Substitutions in a minibinder against an SseB domain protein

The binder covers a largely hydrophobic stretch of beta strand, with neighboring loop and helical surface, on a bacterial SseB protein N-terminal domain-containing protein. Every structure and outcome here is computed, and none is measured.

Target sequence: MGLFNKILNKKQDAQPLMQNNTEDPIENIDGISLLDRHEKGLLDDNSFLRSFGKVKVYYSTPFGDYKDGGSKLFVLPAHNKTAYLPVFTSSARAMEFYEKVGRIGFIIMENSFVSFLTSTKIMNEGNSPIKMGAVIDPGYYGVTIDADILDTVINIMK

Starting binder, 66 residues: MLRIKEAKLPFPVSSVHVDDGNRLIISFDGKVYPFPLDAESSPTKVEVFLYHKGKLYAFTIELEED

In silico complex, binder last:
């Protein structure tokens, strides 16, 4: 009785390379499909970034109220005086994230990912001791864009 | 400049508006909640989530350019 072998019962398909595949129209791929394909090595970084810039994403303000009565910055840590602003492929993922971290009042805005990064760059040009990058779907894909490459990434997406 | 196009306000939300500083101002149960809007992009839809006494109040505000 091989309890741990049921996973191996299904035959494995060695997937062909994606060249000559005319059945999958790339322009119809949503943000989750782009993230999946990039994670699986089916899209290189530049192809992923160029396409993802047009994807609609969901996000909140970085400052907000916490359930203990205090206000805090709802960002994820990075290093060397940088952090990641969380940004999500769906409103539901945004709501789930802020609910879990104890935020008691927030809005969710929507825009293209490139517009979100452009606003983040503008925020970084202010007098802030911490510069912000982005993290896409923390707790799921967790794709990070560091603060010091925002200009490069934005240019690729345009 | 953004203004409210449409909103259905659940009790106890009493009012919403966008102020001169581009903040979404929500009056809920006698308290005022300011939310800064993204000045560089013009969101057309904003979802609001407010927790009060263990209950979630969720609603959508549609915005438009002046």
């Amino acid at each position: 009785m091989g309890l741990f072998n049921k996973i191996l019962n299904k035959k494995q398909d060695a997937q062909p390379l994606m060249q000559n595949n005319t059945e999958d129209p790339i322009e119809n791929i949503d943000g989750i499909s782009l993230l999946d394909r990039h994670e699986k090595g089916l899209l290189d970084d530049n192809s992923f970034l160029r396409s993802f810039g047009k994807v609609k994403v969901y996000y909140s303000t970085p400052f907000g109220d916490y359930k203990d009565g205090g206000s805090k910055l709802f960002v994820l840590p990075a290093h060397n005086k940088t952090a990641y602003l969380p940004v999500f492929t769906s409103s539901a993922r945004a709501m789930e994230f802020y609910e879990k971290v104890g935020r008691i009042g927030f809005i969710i805005m929507e825009n293209s990912f490139v517009s979100f990064l452009t606003s983040t760059k503008i925020m970084n040009e202010g007098n802030s001791p911490i510069k912000m990058g982005a993290v896409i779907d923390p707790g799921y894909y967790g794709v990070t864009i560091d603060a010091d490459i925002l200009d490069t990434v934005i240019n690729i997406m345009k | 400049m953004l203004r409210i196009k449409e909103a259905k306000l659940p009790f106890p939300v009493s009012s919403v508006h966008v102020d001169d500083g581009n903040r979404l101002i929500i009056s809920f149960d006698g308290k005022v909640y300011p939310f800064p809007l993204d000045a560089e992009s013009s969101p057309t839809k904003v979802e609001v989530f407010l927790y009060h006494k263990g209950k979630l109040y969720a609603f959508t505000i549609e915005l438009e350019e002046d």

The binder's fifth strand pairs with the target strand running from Gly105 to Asn111, near the target's helical residues Ser91, Met95 and Glu99. Substitutions are always in the binder, and each design is made from and compared with the best design so far, initially the starting one.

Q: What does P43A/V46P/F49N do?

A: The design ranks lower, and no reliable complex is predicted. Binder Pro43 only grazes the target, but Val46 rests on target Ile107, and Phe49 on target Met95, Phe106 and Ile108. Proline may distort the strand, and polar asparagine seems ill suited to that hydrophobic patch.

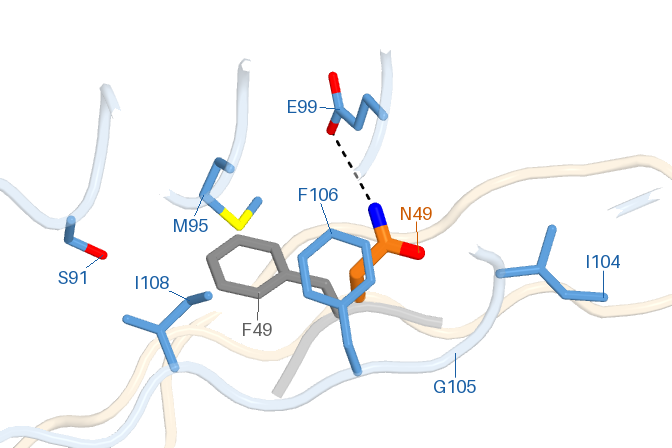
F49N near target Met95, Phe106 and Ile108, with the old side chain gray, the new one orange and target residues blue. Each close-up shows one of several predicted models, with close polar atoms joined by dashes; a bond that most other predictions lack is treated as absent in the text.

Q: How does F35H/E47M fare?

A: It scores far below the starting design, with no dependable placement. Binder Phe35 lies across target Gly105, Phe106 and Ile107, where histidine would be smaller and more polar. Binder Glu47 hydrogen bonds to target Ser91, a bond methionine is poorly equipped to make.

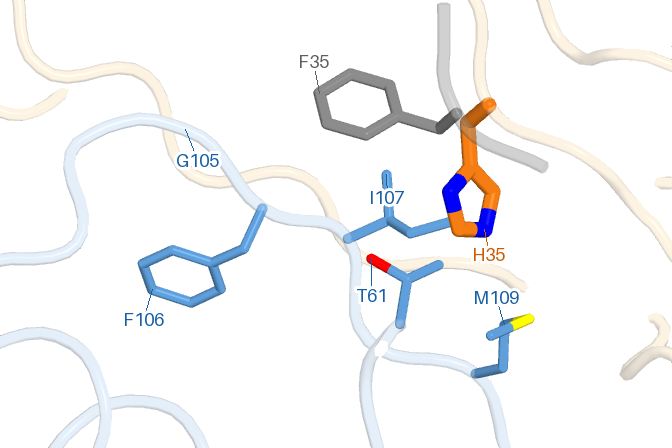
F35H, overlaid on the earlier pose, near target Gly105, Phe106 and Ile107.

Q: What about E47M alone?

A: Predicted binding is reduced, and the placement is again uncertain. Losing the carboxylate that meets target Ser91 may be the cause. The drop is smaller than with both substitutions, suggesting that F35H carries its own cost.

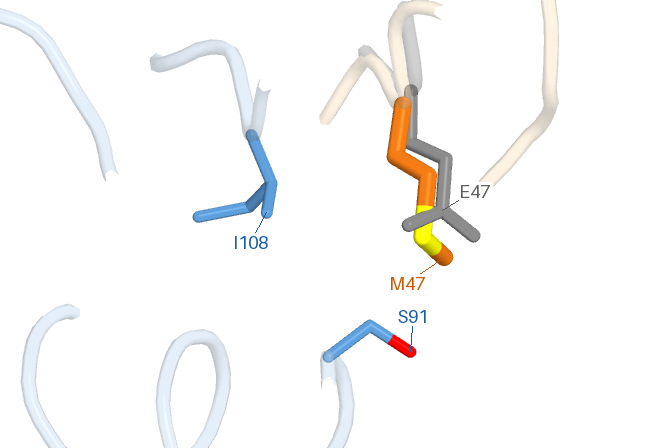
E47M beside target Ser91 and Ile108.

Q: What follows from L37I/S41R?

A: The calculation strongly disfavors it and settles on no clear pose. In the binder's loop, Leu37 brushes target Ile107 and Met109, and Ser41 hydrogen bonds to target Asn111. Branching near the backbone or arginine's bulk could disturb this loop.

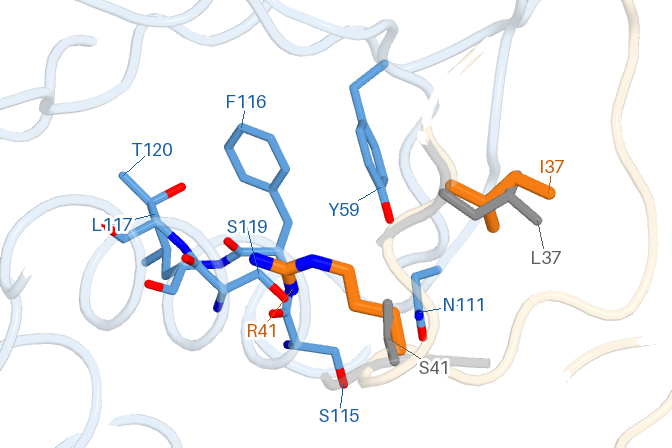
L37I/S41R, overlaid on the earlier pose, near target Tyr59, Asn111 and Ser119.

Q: How does V48L/Y51F/L56F compare?

A: It ranks much lower, without a trustworthy complex. Binder Val48 sits against target Ile107, Tyr51 touches target Ile104 and hydrogen bonds to Glu99, and Leu56 has no lasting contact. Two side chains grow and a hydroxyl disappears, but their effects cannot be separated.

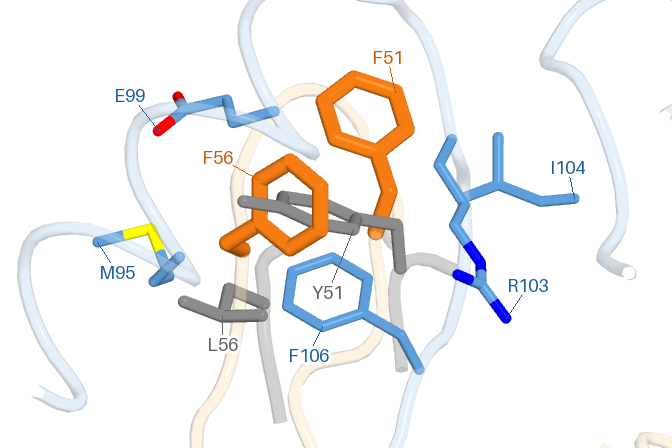
Y51F/L56F near target Met95, Glu99 and Ile104.

Q: What happens with E40D/V46L/F49Y?

A: The design scores below the starting one, and its pose is unresolved. These substitutions shorten the binder side chain touching target Ile122, enlarge one on Ile107 and add a hydroxyl to the ring by Met95. Any of them could be responsible.

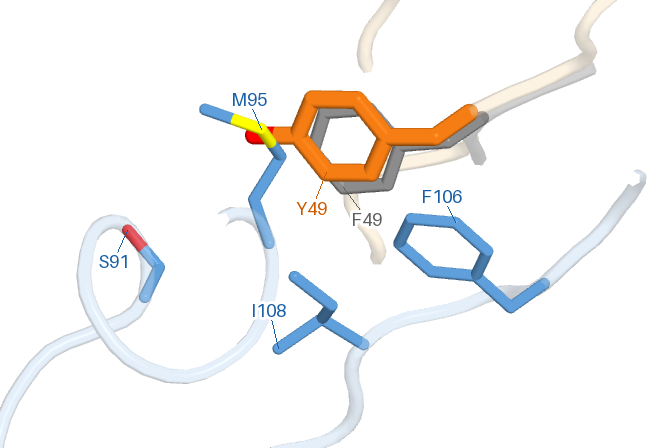
F49Y near target Met95, Phe106 and Ile108.

Q: Where does V32T/A58G rank?

A: It ranks higher and becomes the best design so far. Neither position steadily touches the target, before or after. Binder Ser41 now nestles against target Asn111, while Val46 loses its contact with target Ile107 and Tyr51 its hydrogen bond to target Glu99. These contacts do not explain the gain.

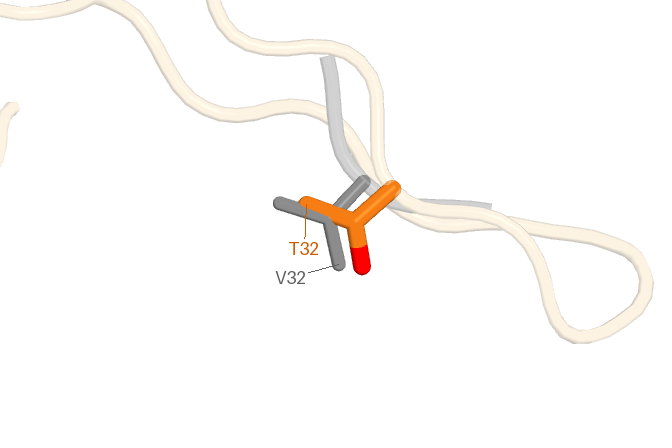
V32T, with no target residue close enough to draw.

Q: What does L37E/D38E/K45F do?

A: Predicted binding is greatly reduced, and no convincing pose emerges. Binder Asp38 hydrogen bonds to target Tyr59 and Ser119, and the longer glutamate may misplace its carboxylate. L37E also puts a charge near target Ile107 and Met109, while K45F removes one that grazes target Glu110.

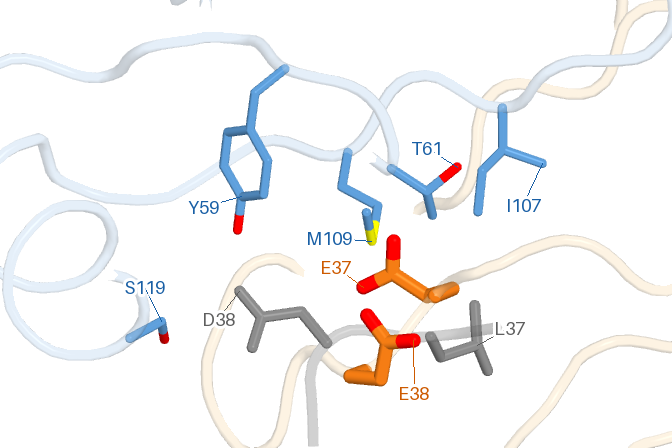
L37E/D38E, overlaid on the earlier pose, near target Tyr59, Met109 and Ser119.

Q: How is E47V/Y51K judged?

A: It is heavily disfavored by the calculation, which cannot place it reliably. Valine has no side-chain partner to offer target Ser91, and a flexible, charged lysine replaces the binder ring resting on target Ile104. Both changes plausibly hurt.

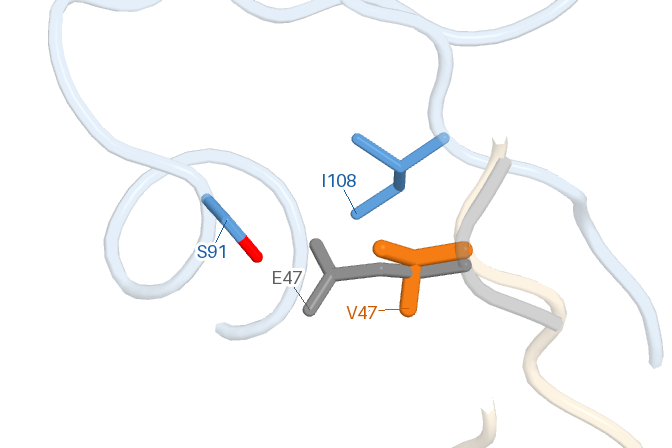
E47V beside target Ser91 and Ile108.

Q: What comes of F49W/L50E?

A: The design scores far below the best design so far, and its position is uncertain. Tryptophan may be too large for the space among target Met95, Phe106 and Ile108. Binder Leu50 only skims target Gly105, though a charge there could also unsettle the strand.

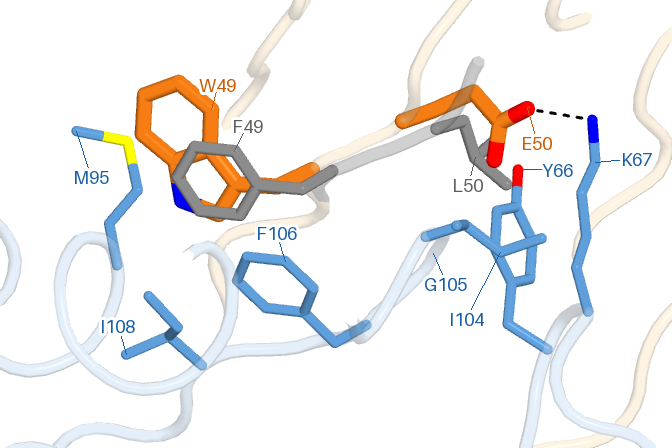
F49W/L50E near target Met95, Gly105, Phe106 and Ile108.

Q: How does E47R/F49V/L50F fare?

A: It ranks lower. The backbone hydrogen bonds to target Phe106 and Ile108 survive, but binder Arg47 leans on Ile108 without bonding to Ser91. Binder Val49 touches Met95 and Phe106 yet no longer reaches Ile108, and Phe50 still just grazes Gly105. Elsewhere, binder Val46 regains target Ile107, while Asp38 loses target Tyr59 and Ser41 its packing on Asn111. Strand pairing alone appears insufficient.

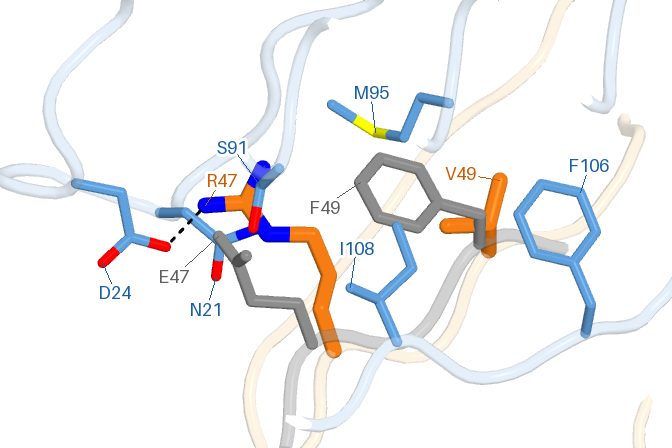
E47R/F49V, with the old binder overlaid on the new pose, near target Ser91, Met95, Phe106 and Ile108.

Q: What is the effect of E47N?

A: Predicted binding is reduced. Binder Asn47 keeps both the hydrogen bond to target Ser91 and the backbone bond to Ile108, and Val46 regains target Ile107, so the contacts do not account for the drop. Glutamate's charge or reach may matter, since no replacement tried here matches its long acidic side chain.

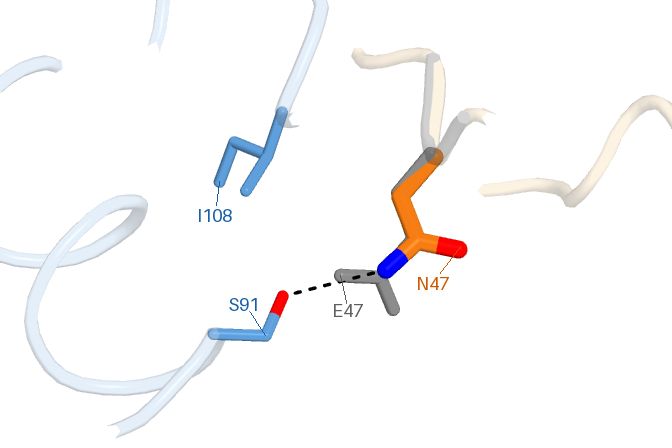
E47N beside target Ser91 and Ile108.

Q: What does S41D do?

A: Predicted binding is essentially unchanged, and the substitution is not kept. Packing on target Asn111 gives way to a backbone hydrogen bond with it. Binder Val46 picks up target Ile107, while Asp38 and Glu40 lose contacts with target Ser119, so gains and losses may cancel.

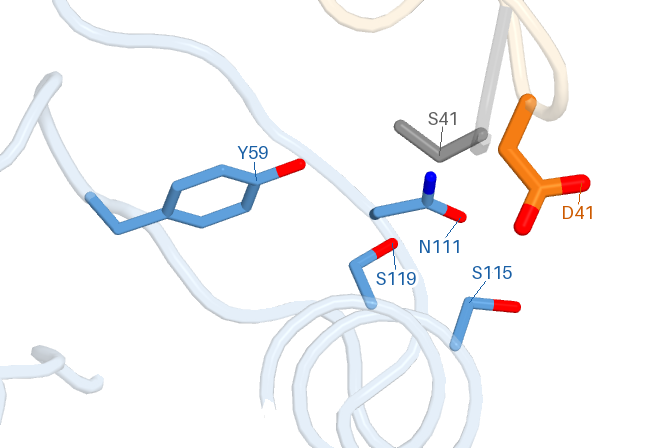
S41D near target Tyr59, Asn111 and Ser119.

Q: How does F49Y fare alone?

A: The calculation favors it, making it the best design so far. Binder Tyr49 keeps the packing on target Met95, Phe106 and Ile108 and the backbone bond to Phe106, and Val46 returns to target Ile107. The hydroxyl shows no new bond, so the reason for the gain is unclear. The earlier loss with E40D/V46L/F49Y may therefore stem from the other two substitutions, though the parent differs.

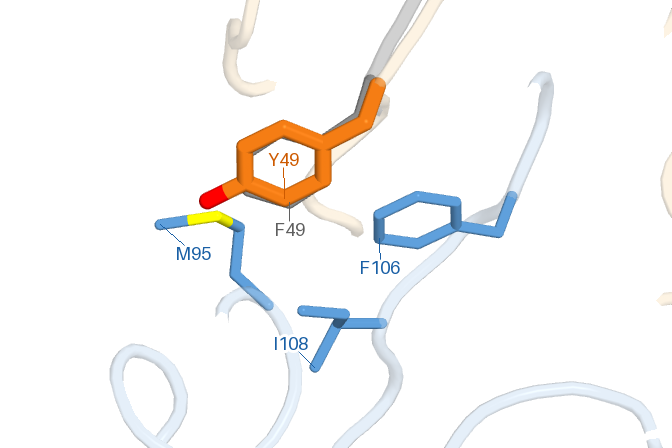
F49Y against target Met95, Phe106 and Ile108.

Q: What happens with S41E/Y49N?

A: The design ranks far lower. Binder Asn49 merely brushes target Phe106 and Ile108, losing Met95 and the backbone bond. Binder Glu41 touches target Ser115, while Pro36 leaves target Thr61 and Asp38 loses its bond to Ser119. The missing ring is a likely cause, though S41E may contribute.

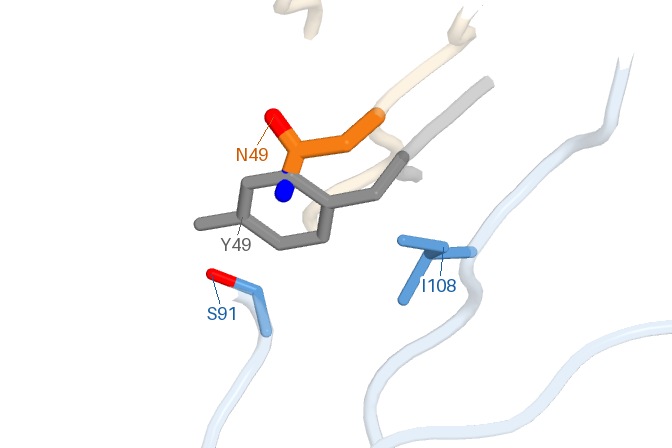
Y49N, with the old binder overlaid on the new pose, near target Ser91 and Ile108.

Q: How does V48L/Y49D/Y51A compare?

A: Predicted binding falls sharply, leaving no credible pose. The binder loses two rings, putting a charge by target Met95 and Phe106 and only a methyl by Ile104, while the side chain on Ile107 grows. This probably dismantles much of the hydrophobic contact.

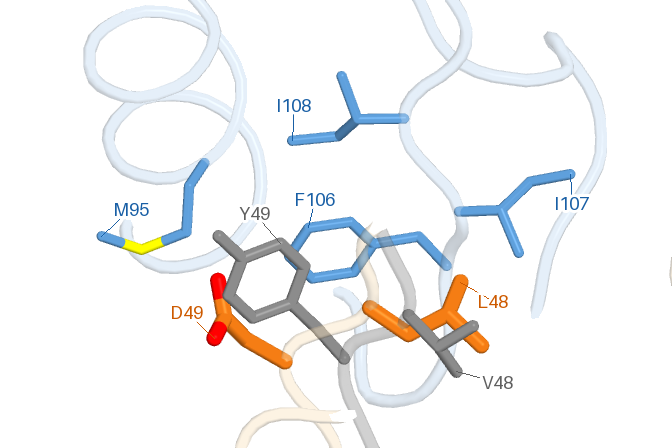
V48L/Y49D, overlaid on the earlier pose, near target Met95, Phe106, Ile107 and Ile108.

Q: What follows from F35I/L37F/D38E?

A: It scores far below the best design so far and cannot be placed with confidence. The binder loses its flat ring over target Gly105 to Ile107, gains bulk near Met109 and lengthens the acid that bonds to Tyr59 and Ser119. Both designs containing D38E drop steeply, but neither isolates it.

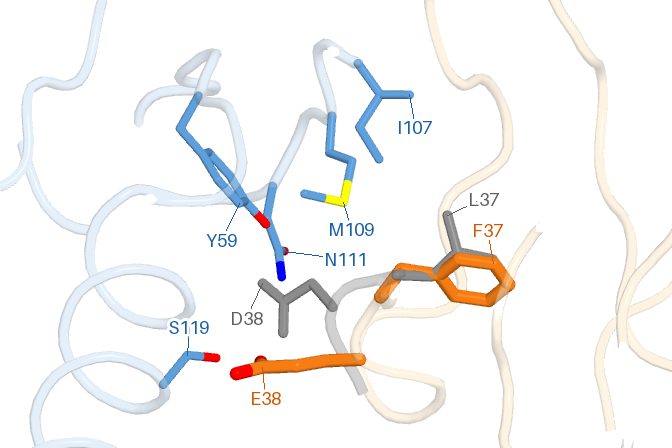
L37F/D38E, overlaid on the earlier pose, near target Tyr59, Met109 and Ser119.

Q: Where does P36M/Y49F rank?

A: It ranks lower. Binder Pro36 sits against target Thr61, whereas the flexible Met36 only skims Thr61, Ile107 and Met109. Binder Phe49 makes the same contacts as tyrosine, but it reverses a favored substitution, so P36M cannot be assigned the whole loss.

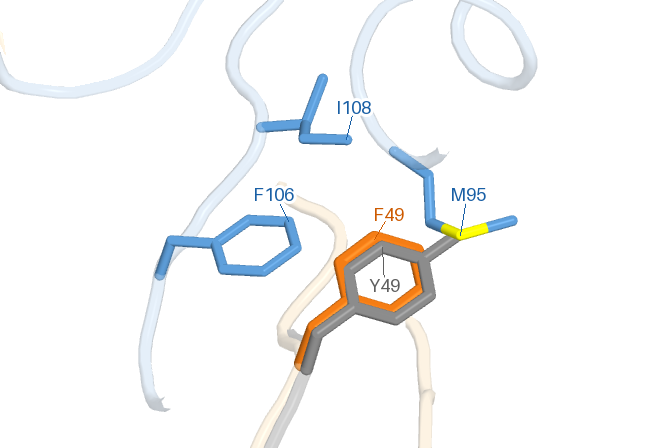
Y49F against target Met95, Phe106 and Ile108.

Q: What does S41K/T44Q/E62L do?

A: Predicted binding is improved, and all three substitutions are kept. Binder Ser41 grazes target Tyr59 and Asn111, whereas Lys41 grazes Glu110 and Asn111. Binder Gln44 newly brushes target Met109, and position 62 still has no steady contact. Lysine may be attracted to Glu110, but such light contacts leave the gain unassigned.

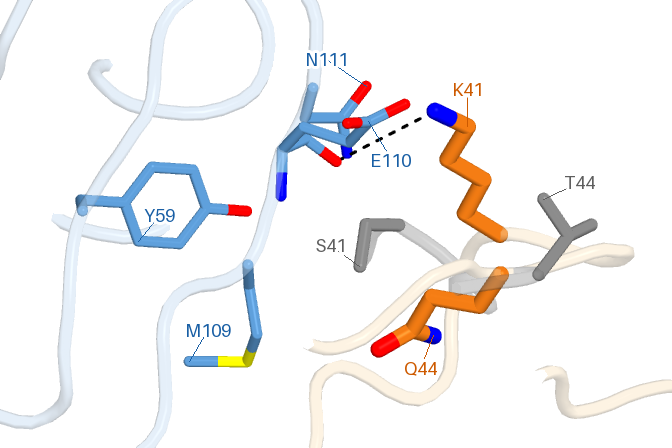
S41K/T44Q near target Tyr59, Met109, Glu110 and Asn111.

This last design is the best overall. It carries V32T/S41K/T44Q/F49Y/A58G/E62L, ranks far above the starting design and has a confidently predicted interface.

Final binder: MLRIKEAKLPFPVSSVHVDDGNRLIISFDGKTYPFPLDAEKSPQKVEVYLYHKGKLYGFTILLEED

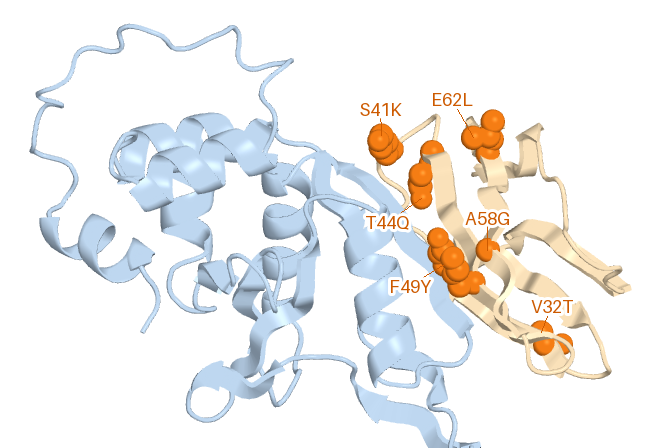
The final complex, with the target pale blue, the binder pale orange and side chains that differ from the start as orange spheres.

For this target, the predictions favor a binder strand whose positions 47 and 49 form backbone hydrogen bonds with target Ile108 and Phe106. At binder position 47 they favor glutamate, facing target Ser91, over methionine or asparagine. At position 49 they favor a six-membered aromatic ring on target Met95, Phe106 and Ile108, with tyrosine ahead of phenylalanine.

Around this core, the favored design keeps hydrophobic binder side chains: Phe35 over target Gly105 to Ile107, Val46 and Val48 on Ile107, Tyr51 on Ile104, Pro36 on Thr61 and Leu56 against Glu99. Its short, acidic Asp38 hydrogen bonds to target Tyr59. Binder position 41 appears more tolerant, accepting serine, aspartate or lysine.

The predictions argue against replacing Glu47 and, on evidence from combined substitutions only, against small, charged or oversized residues at 49, removing the ring at 35 or 51, enlarging Val46 or Val48, putting proline at 46 and lengthening Asp38.